Q: A single phenylalanine is the only aromatic residue in this largely helical site on a phage tail tape measure protein chaperone from Bacillaceae. The target reads: MLKIELYNPELDKVETFTEGFVSARALRRVIEFGVKQETEVMNELEQLDELVALVASLFRSEKVNFDTIYDGIASDKIAEVLSGILQDVLGGEAKKKKSQMELAKVTE

The starting design, a 75-residue minibinder, reads: SRRERRRRIRIIMEFMESLDGLMRRFFRFFKRLHERLQRRRGGSPEEREDALYEFLQSMADRREEEFEEFLERLQ

Co-folded model of the target and the binder:
């Protein structure tokens, strides 16, 4: 299940959108993006624009699109938010609390 | 403490670099993107280090079982 939270300035609230079905086409597009980043020369803006467009395509809601993603996510959080969504497409979820306890043991 | 924070950063970095193929490519891409966005915000070296830790923590949390296994191997 994919989830994105976007600030809607007209409503002055955060709206949550989910996508319960991640298609094989969506997975293929995420893989292609990863390969493309390693093999093509693109400037930073082109990379971010392509990433935003890719993420928008994962959600069926018309309210999740190129513009609403750029407008609804803080600039200091956008890399974190988008990376989380792509990791979810690739099936990489985990429980946070247990890992933090193990890290504390190792760093002590 | 600042020393403990740097140590945690190093460990998470080692974990992410230990990933194979596509996931390592994504890690490197997103870390690069995050760092560039943080440079545009400015801030102290300490603030940038804390932002990096939070970013790395969020990525490790998405792969908690693998990260836990990695930590066990360090012991």

What are the outcomes based on?

A: The structures are computed, and every reported effect on binding is a computational prediction, not an experimental measurement. Each step makes substitutions in the binder and is compared with the incumbent, the best design so far.

Q: What happens when Met23 goes to Thr?

A: The ranking is essentially unchanged, so the starting design stays. Methionine reaches target Gln87 and Leu90, while the shorter threonine has no steady partner. Those contacts appear dispensable here.

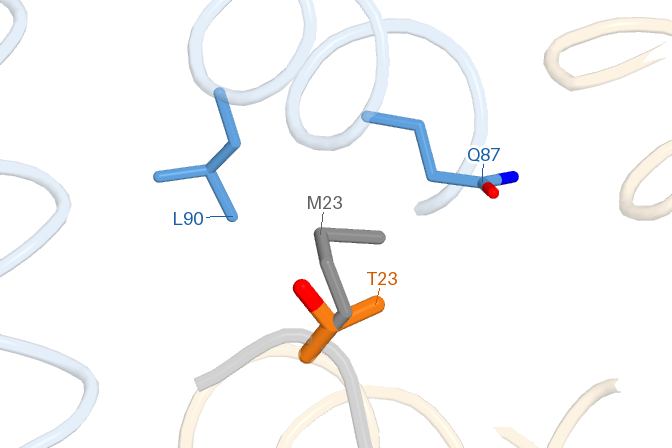
Met23 to Thr near target Gln87 and Leu90, with the old side chain gray, the new one orange and target residues blue. Here and below, any dashes link polar atoms that lie close in one sampled model; only those that persist from model to model count as bonds in the text.

Q: And Gln57 to Met?

A: The modelled interface improves, giving a new incumbent. Glutamine only grazes target Gln100 and Leu103, whereas methionine settles against Ser99 and Gln100. A flexible nonpolar chain probably covers this helix surface better, even though binder Glu64 loses some hydrogen bonds to the target backbone.

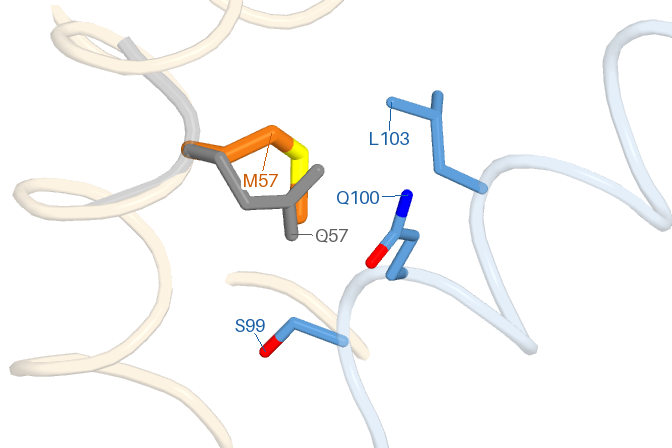
Gln57 to Met, with target Ser99, Gln100 and Leu103.

Q: How does Arg25 to Tyr fare, on the binder's second helix?

A: It ranks higher and is carried forward. Arginine's salt bridge to target Glu38 is lost, but tyrosine lies against target Phe33 and Gln37 and hydrogen-bonds to Gln47. A ring with a polar tip seems to suit this boundary between aromatic and polar surface.

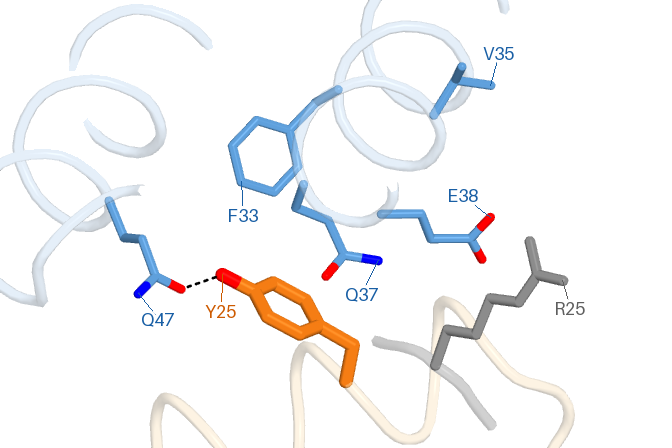
Arg25 to Tyr, with target Phe33, Gln37, Glu38 and Gln47.

Q: What about Met23 to Thr together with Leu37 to Ile?

A: The calculation favors the pair, and both join the incumbent. Thr23 only brushes target Gln87 and Leu90. Leu37 hardly reaches target Ser75 and Ile78, while isoleucine, branched nearer the backbone, rests against the loop at Ser75 and Asp76. Threonine's earlier neutrality hints that isoleucine helps, but isoleucine is never tested alone.

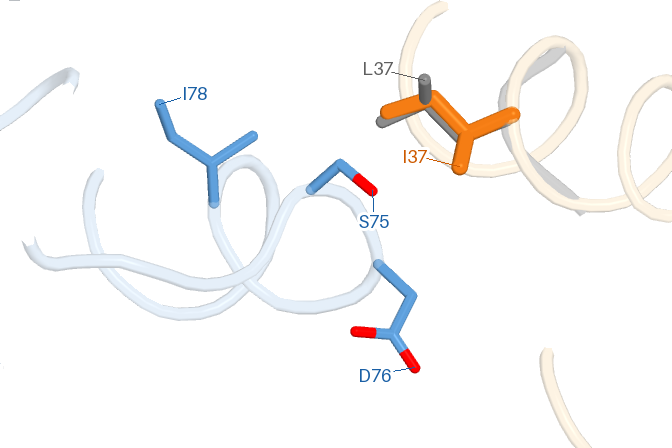
Leu37 to Ile, with target Ser75, Asp76 and Ile78.

Q: Glu68 to Leu, on the fourth helix?

A: The modelled interface holds level, and Glu68 stays. Leucine gives up the salt bridge with target Lys98 but touches both Lys98 and Glu102. The added surface contact may offset the lost charge pair.

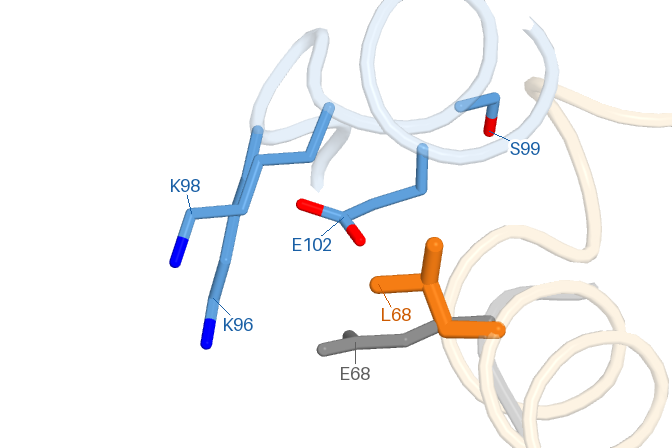
Glu68 to Leu, with target Lys98 and Glu102.

Q: What comes of His34 to Phe with Phe55 to His?

A: The pair ranks lower and is dropped. Position 34 makes only glancing contact with either ring. Phe55 covers target Ala79 and Glu80, whereas histidine keeps only Glu80. Losing nonpolar cover over the alanine could explain the decline, though the two effects cannot be separated.

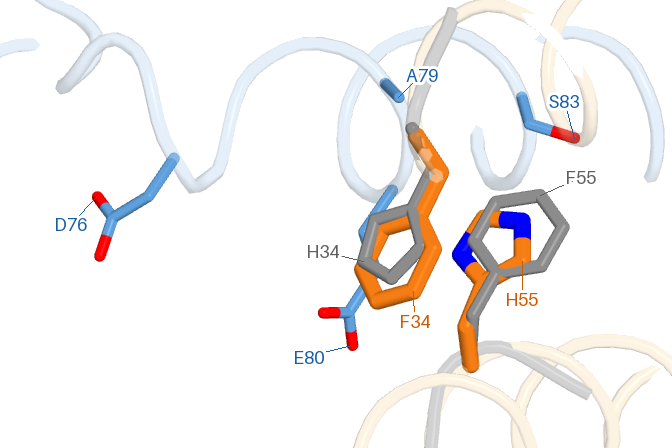
His34 to Phe and Phe55 to His, with target Asp76, Ala79, Glu80 and Ser83.

Q: And Met57 to Leu?

A: The calculation is indifferent, so methionine remains. Leucine meets the same target residues, Ser99 and Gln100, suggesting that nonpolar bulk matters more here than exact shape.

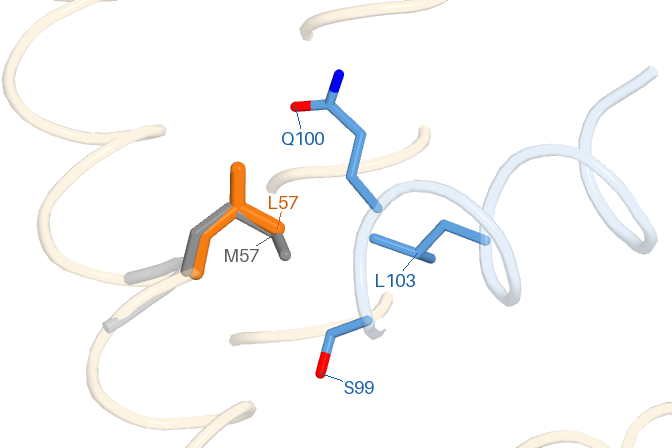
Met57 to Leu, with target Ser99, Gln100 and Leu103.

Q: What does Arg41 to Tyr do alongside Glu64 to Tyr?

A: The modelled interface deteriorates sharply, and neither is kept. Tyr41 trades a salt bridge with target Asp76 for a hydrogen bond to Ser75. Tyr64 touches target Lys95, Lys98, Ser99 and Glu102 but lacks glutamate's hydrogen bonds to the backbone of Lys96 and Lys98. Binder Glu68 also loses its salt bridge. Charges probably suit these loops better than rings, though either substitution could dominate.

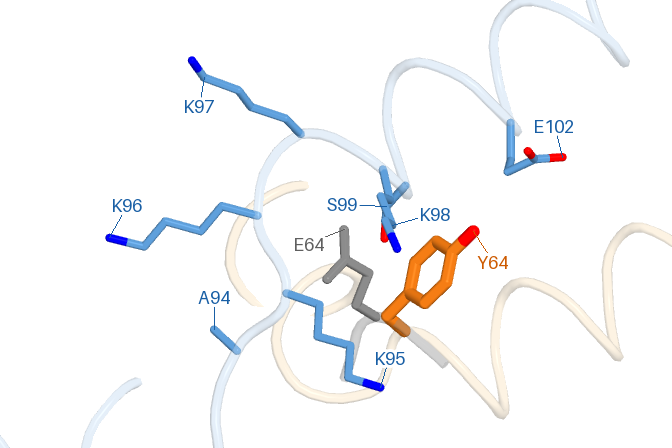
Glu64 to Tyr, with target Lys95 through Ser99 and Glu102.

Q: Arg62 to His, on the third helix?

A: This is favored by the calculation and becomes the incumbent. Histidine keeps arginine's hydrogen bond to the backbone of target Gly84 and replaces the Asp88 salt bridge with a hydrogen bond. Nearby, binder Asp61 gains a hydrogen bond to the target's Ser99 backbone, and binder Arg63 meets target Gln87. The compact ring may let this stretch seat more closely.

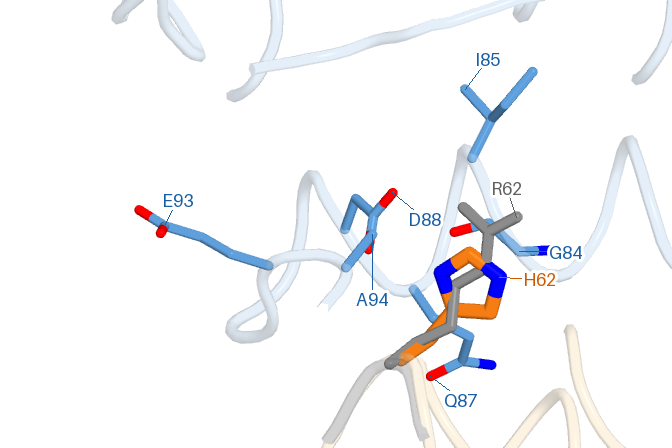
Arg62 to His, with target Gly84, Gln87 and Asp88.

Q: What about Arg8 to Thr, on the first helix?

A: It ranks about level, and Arg8 stays. Arginine spans target Leu103, Ala104 and Thr107, hydrogen-bonding to the last, while threonine touches only Leu103. The extra reach apparently adds little.

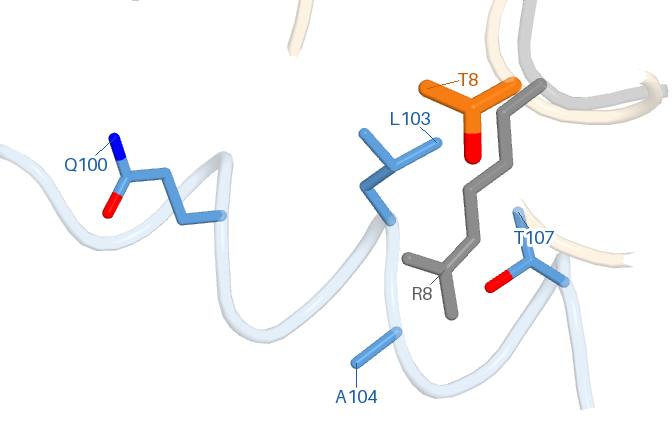
Arg8 to Thr, with target Leu103, Ala104 and Thr107.

Q: And Ser58 to Arg?

A: The calculation shows no preference, so serine remains. Serine hydrogen-bonds to target Glu80; arginine lies against it without forming a salt bridge. Bringing opposite charges close does not guarantee that they pair.

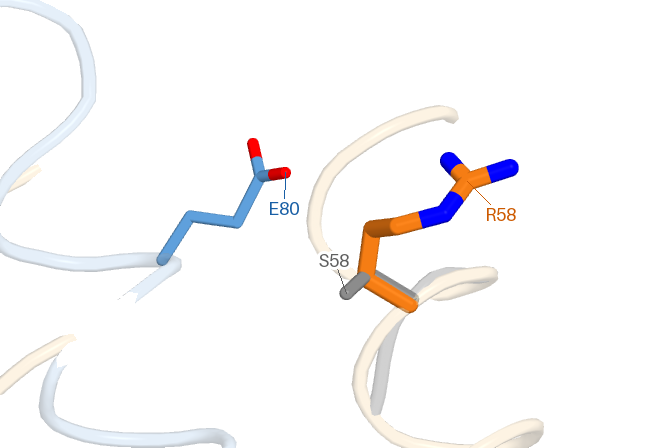
Ser58 to Arg, with target Glu80.

Q: How does Phe30 to Met fare?

A: It ranks far lower and is discarded. Phenylalanine sits among target Leu51, Ala79, Leu82, Ser83 and Leu86. Methionine loses Leu82, and binder Leu22 and Tyr25 shift partners. A broad, rigid ring probably fills this hydrophobic pocket in a way a flexible chain cannot.

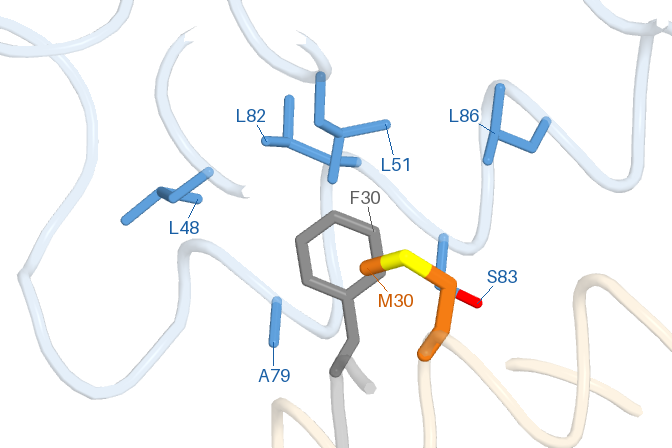
Phe30 to Met, with target Leu51, Ala79, Leu82, Ser83 and Leu86.

Q: And Phe30 to Tyr with Arg36 to Val?

A: The pair is strongly disfavored and set aside. The calculation cannot place this binder reliably, so there are no new contacts to interpret. A hydroxyl might fit poorly among the pocket's leucines, and valine cannot make arginine's salt bridge to target Glu44, but both explanations are conjecture.

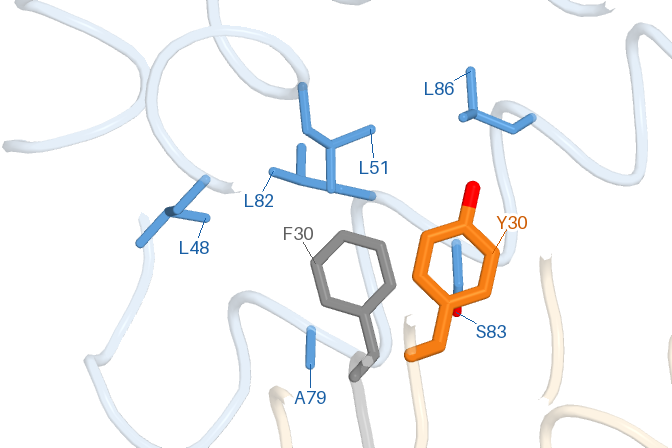
Phe30 to Tyr, with target Leu48, Leu51, Leu82 and Leu86.

Q: What happens with Arg41 to Lys?

A: The ranking barely moves, and arginine stays. Lysine preserves the salt bridge to target Asp76, so either positive side chain seems adequate.

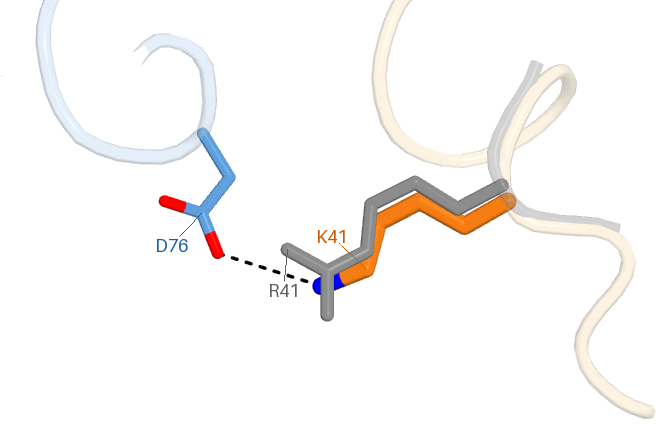
Arg41 to Lys, with target Asp76.

Q: What about Thr23 to Met with His62 to Arg?

A: The modelled interface deteriorates greatly, so the incumbent stands. Methionine regains target Gln87 and Leu90, and arginine its salt bridge to Asp88, but binder Ser58, Asp61 and Arg63 lose hydrogen bonds to the target. This agrees with the earlier preference for histidine, although methionine's share is unknown.

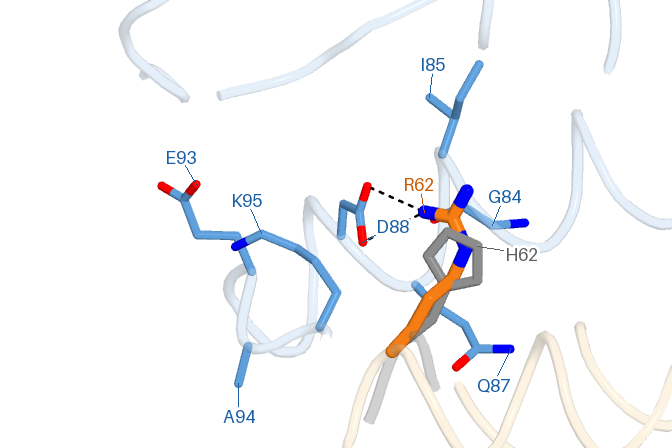
His62 to Arg, with target Gly84, Gln87 and Asp88.

Q: And Thr23 to Met with Met59 to Gln?

A: This ranks lower and is not kept. Met23 reaches target Leu90. Met59 rests against target Glu80 and Ser83, whereas glutamine hydrogen-bonds to Ser83 and the Glu80 backbone. Binder Ser58, Asp61 and Arg63 again lose hydrogen bonds, which may outweigh the new ones. Both this step and the previous one contain Met23, but neither isolates it.

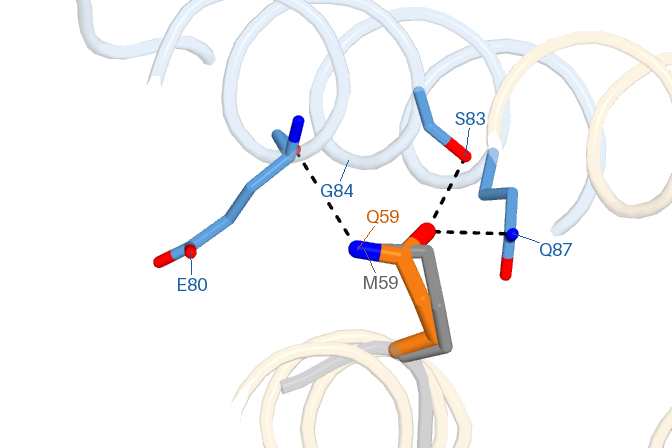
Met59 to Gln, with target Glu80, Ser83, Gly84 and Gln87.

Q: Leu22 to Glu?

A: The calculation disfavors it heavily, and leucine stays. Leucine fits against target Val30, Gly34 and Leu90. Glutamate keeps Leu90 but shifts to Ile31, leaving a charge on nonpolar surface without a partner, which is probably costly.

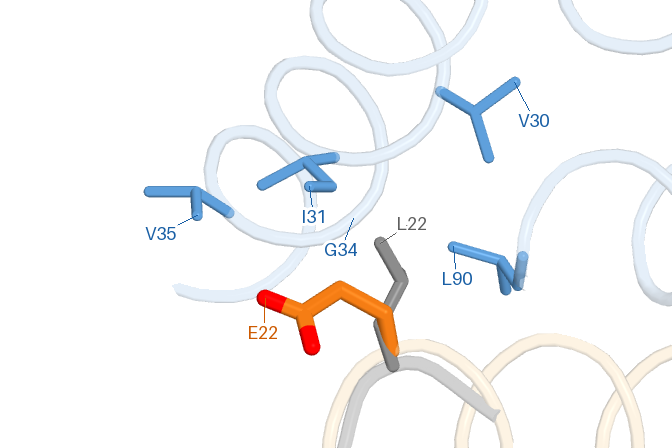
Leu22 to Glu, with target Val30, Ile31, Gly34 and Leu90.

Q: How about Phe26 to Trp?

A: It ranks much lower and is dropped. Phenylalanine nestles among target Val30, Phe33, Leu51, Leu86 and Leu90. Tryptophan, despite its size, loses Val30 and Leu90, and binder Tyr25 parts from target Phe33. The larger ring seems to overfill the groove.

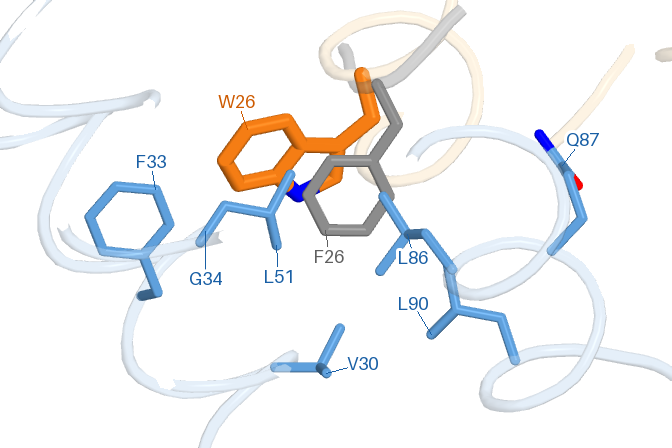
Phe26 to Trp, with target Val30, Phe33, Leu51, Leu86 and Leu90.

Q: And Tyr53 to His?

A: The modelled interface is about as good, and tyrosine remains. Tyrosine only skims target Gln100 and Leu103, and histidine has no lasting contact, so the position looks peripheral.

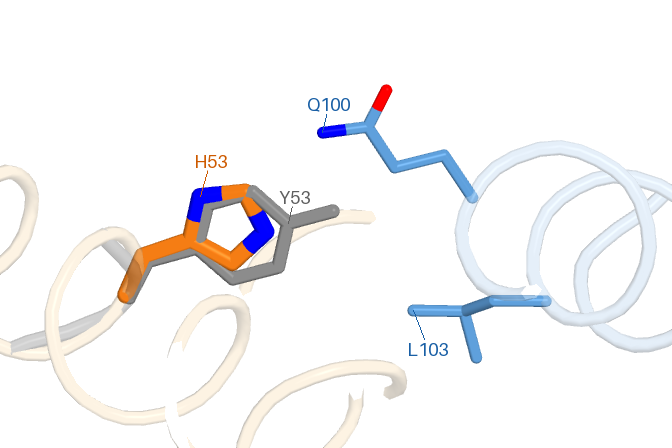
Tyr53 to His, with target Gln100 and Leu103.

Q: Which design is best overall?

A: The incumbent established by Arg62 to His, which also carries Met23 to Thr, Arg25 to Tyr, Leu37 to Ile and Gln57 to Met. It ranks far above the start, with a confidently predicted interface. Its sequence is: SRRERRRRIRIIMEFMESLDGLTRYFFRFFKRLHERIQRRRGGSPEEREDALYEFLMSMADHREEEFEEFLERLQ

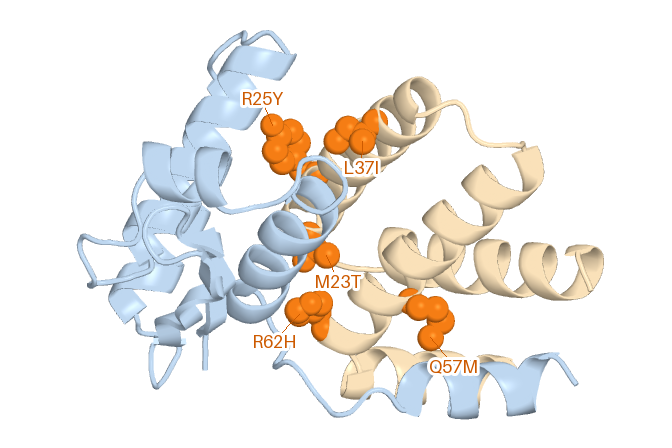
The final complex, with the target pale blue, the binder pale orange and side chains that differ from the start as orange spheres.

Q: What does this target want from a binder?

A: The predictions favor a closely fitted hydrophobic core on the binder's second helix. Leu22, Phe26 and Phe30 occupy the groove lined by target Val30, Phe33, Leu51, Leu82, Leu86 and Leu90. Tyr25 suits its edge, offering both a ring and a hydrogen bond.

Around that core, they favor methionine or leucine at binder position 57, against target Ser99 and Gln100, and histidine at 62, beside target Gly84 and Asp88. Arginine or lysine serves at 41, opposite target Asp76. Thr23 with Ile37 is supported as a pair, while the case for keeping Arg36, Phe55, Met59 and Glu64 rests only on combined substitutions. Binder positions 8, 53, 58 and 68 tolerate the alternatives tried.

The calculation argues against a negative charge at 22, a larger ring at 26, a flexible chain at 30, and swapping the charges at 41 and 64 together for rings. Near the rim, a salt bridge is not automatically preferred to a side chain that fits well.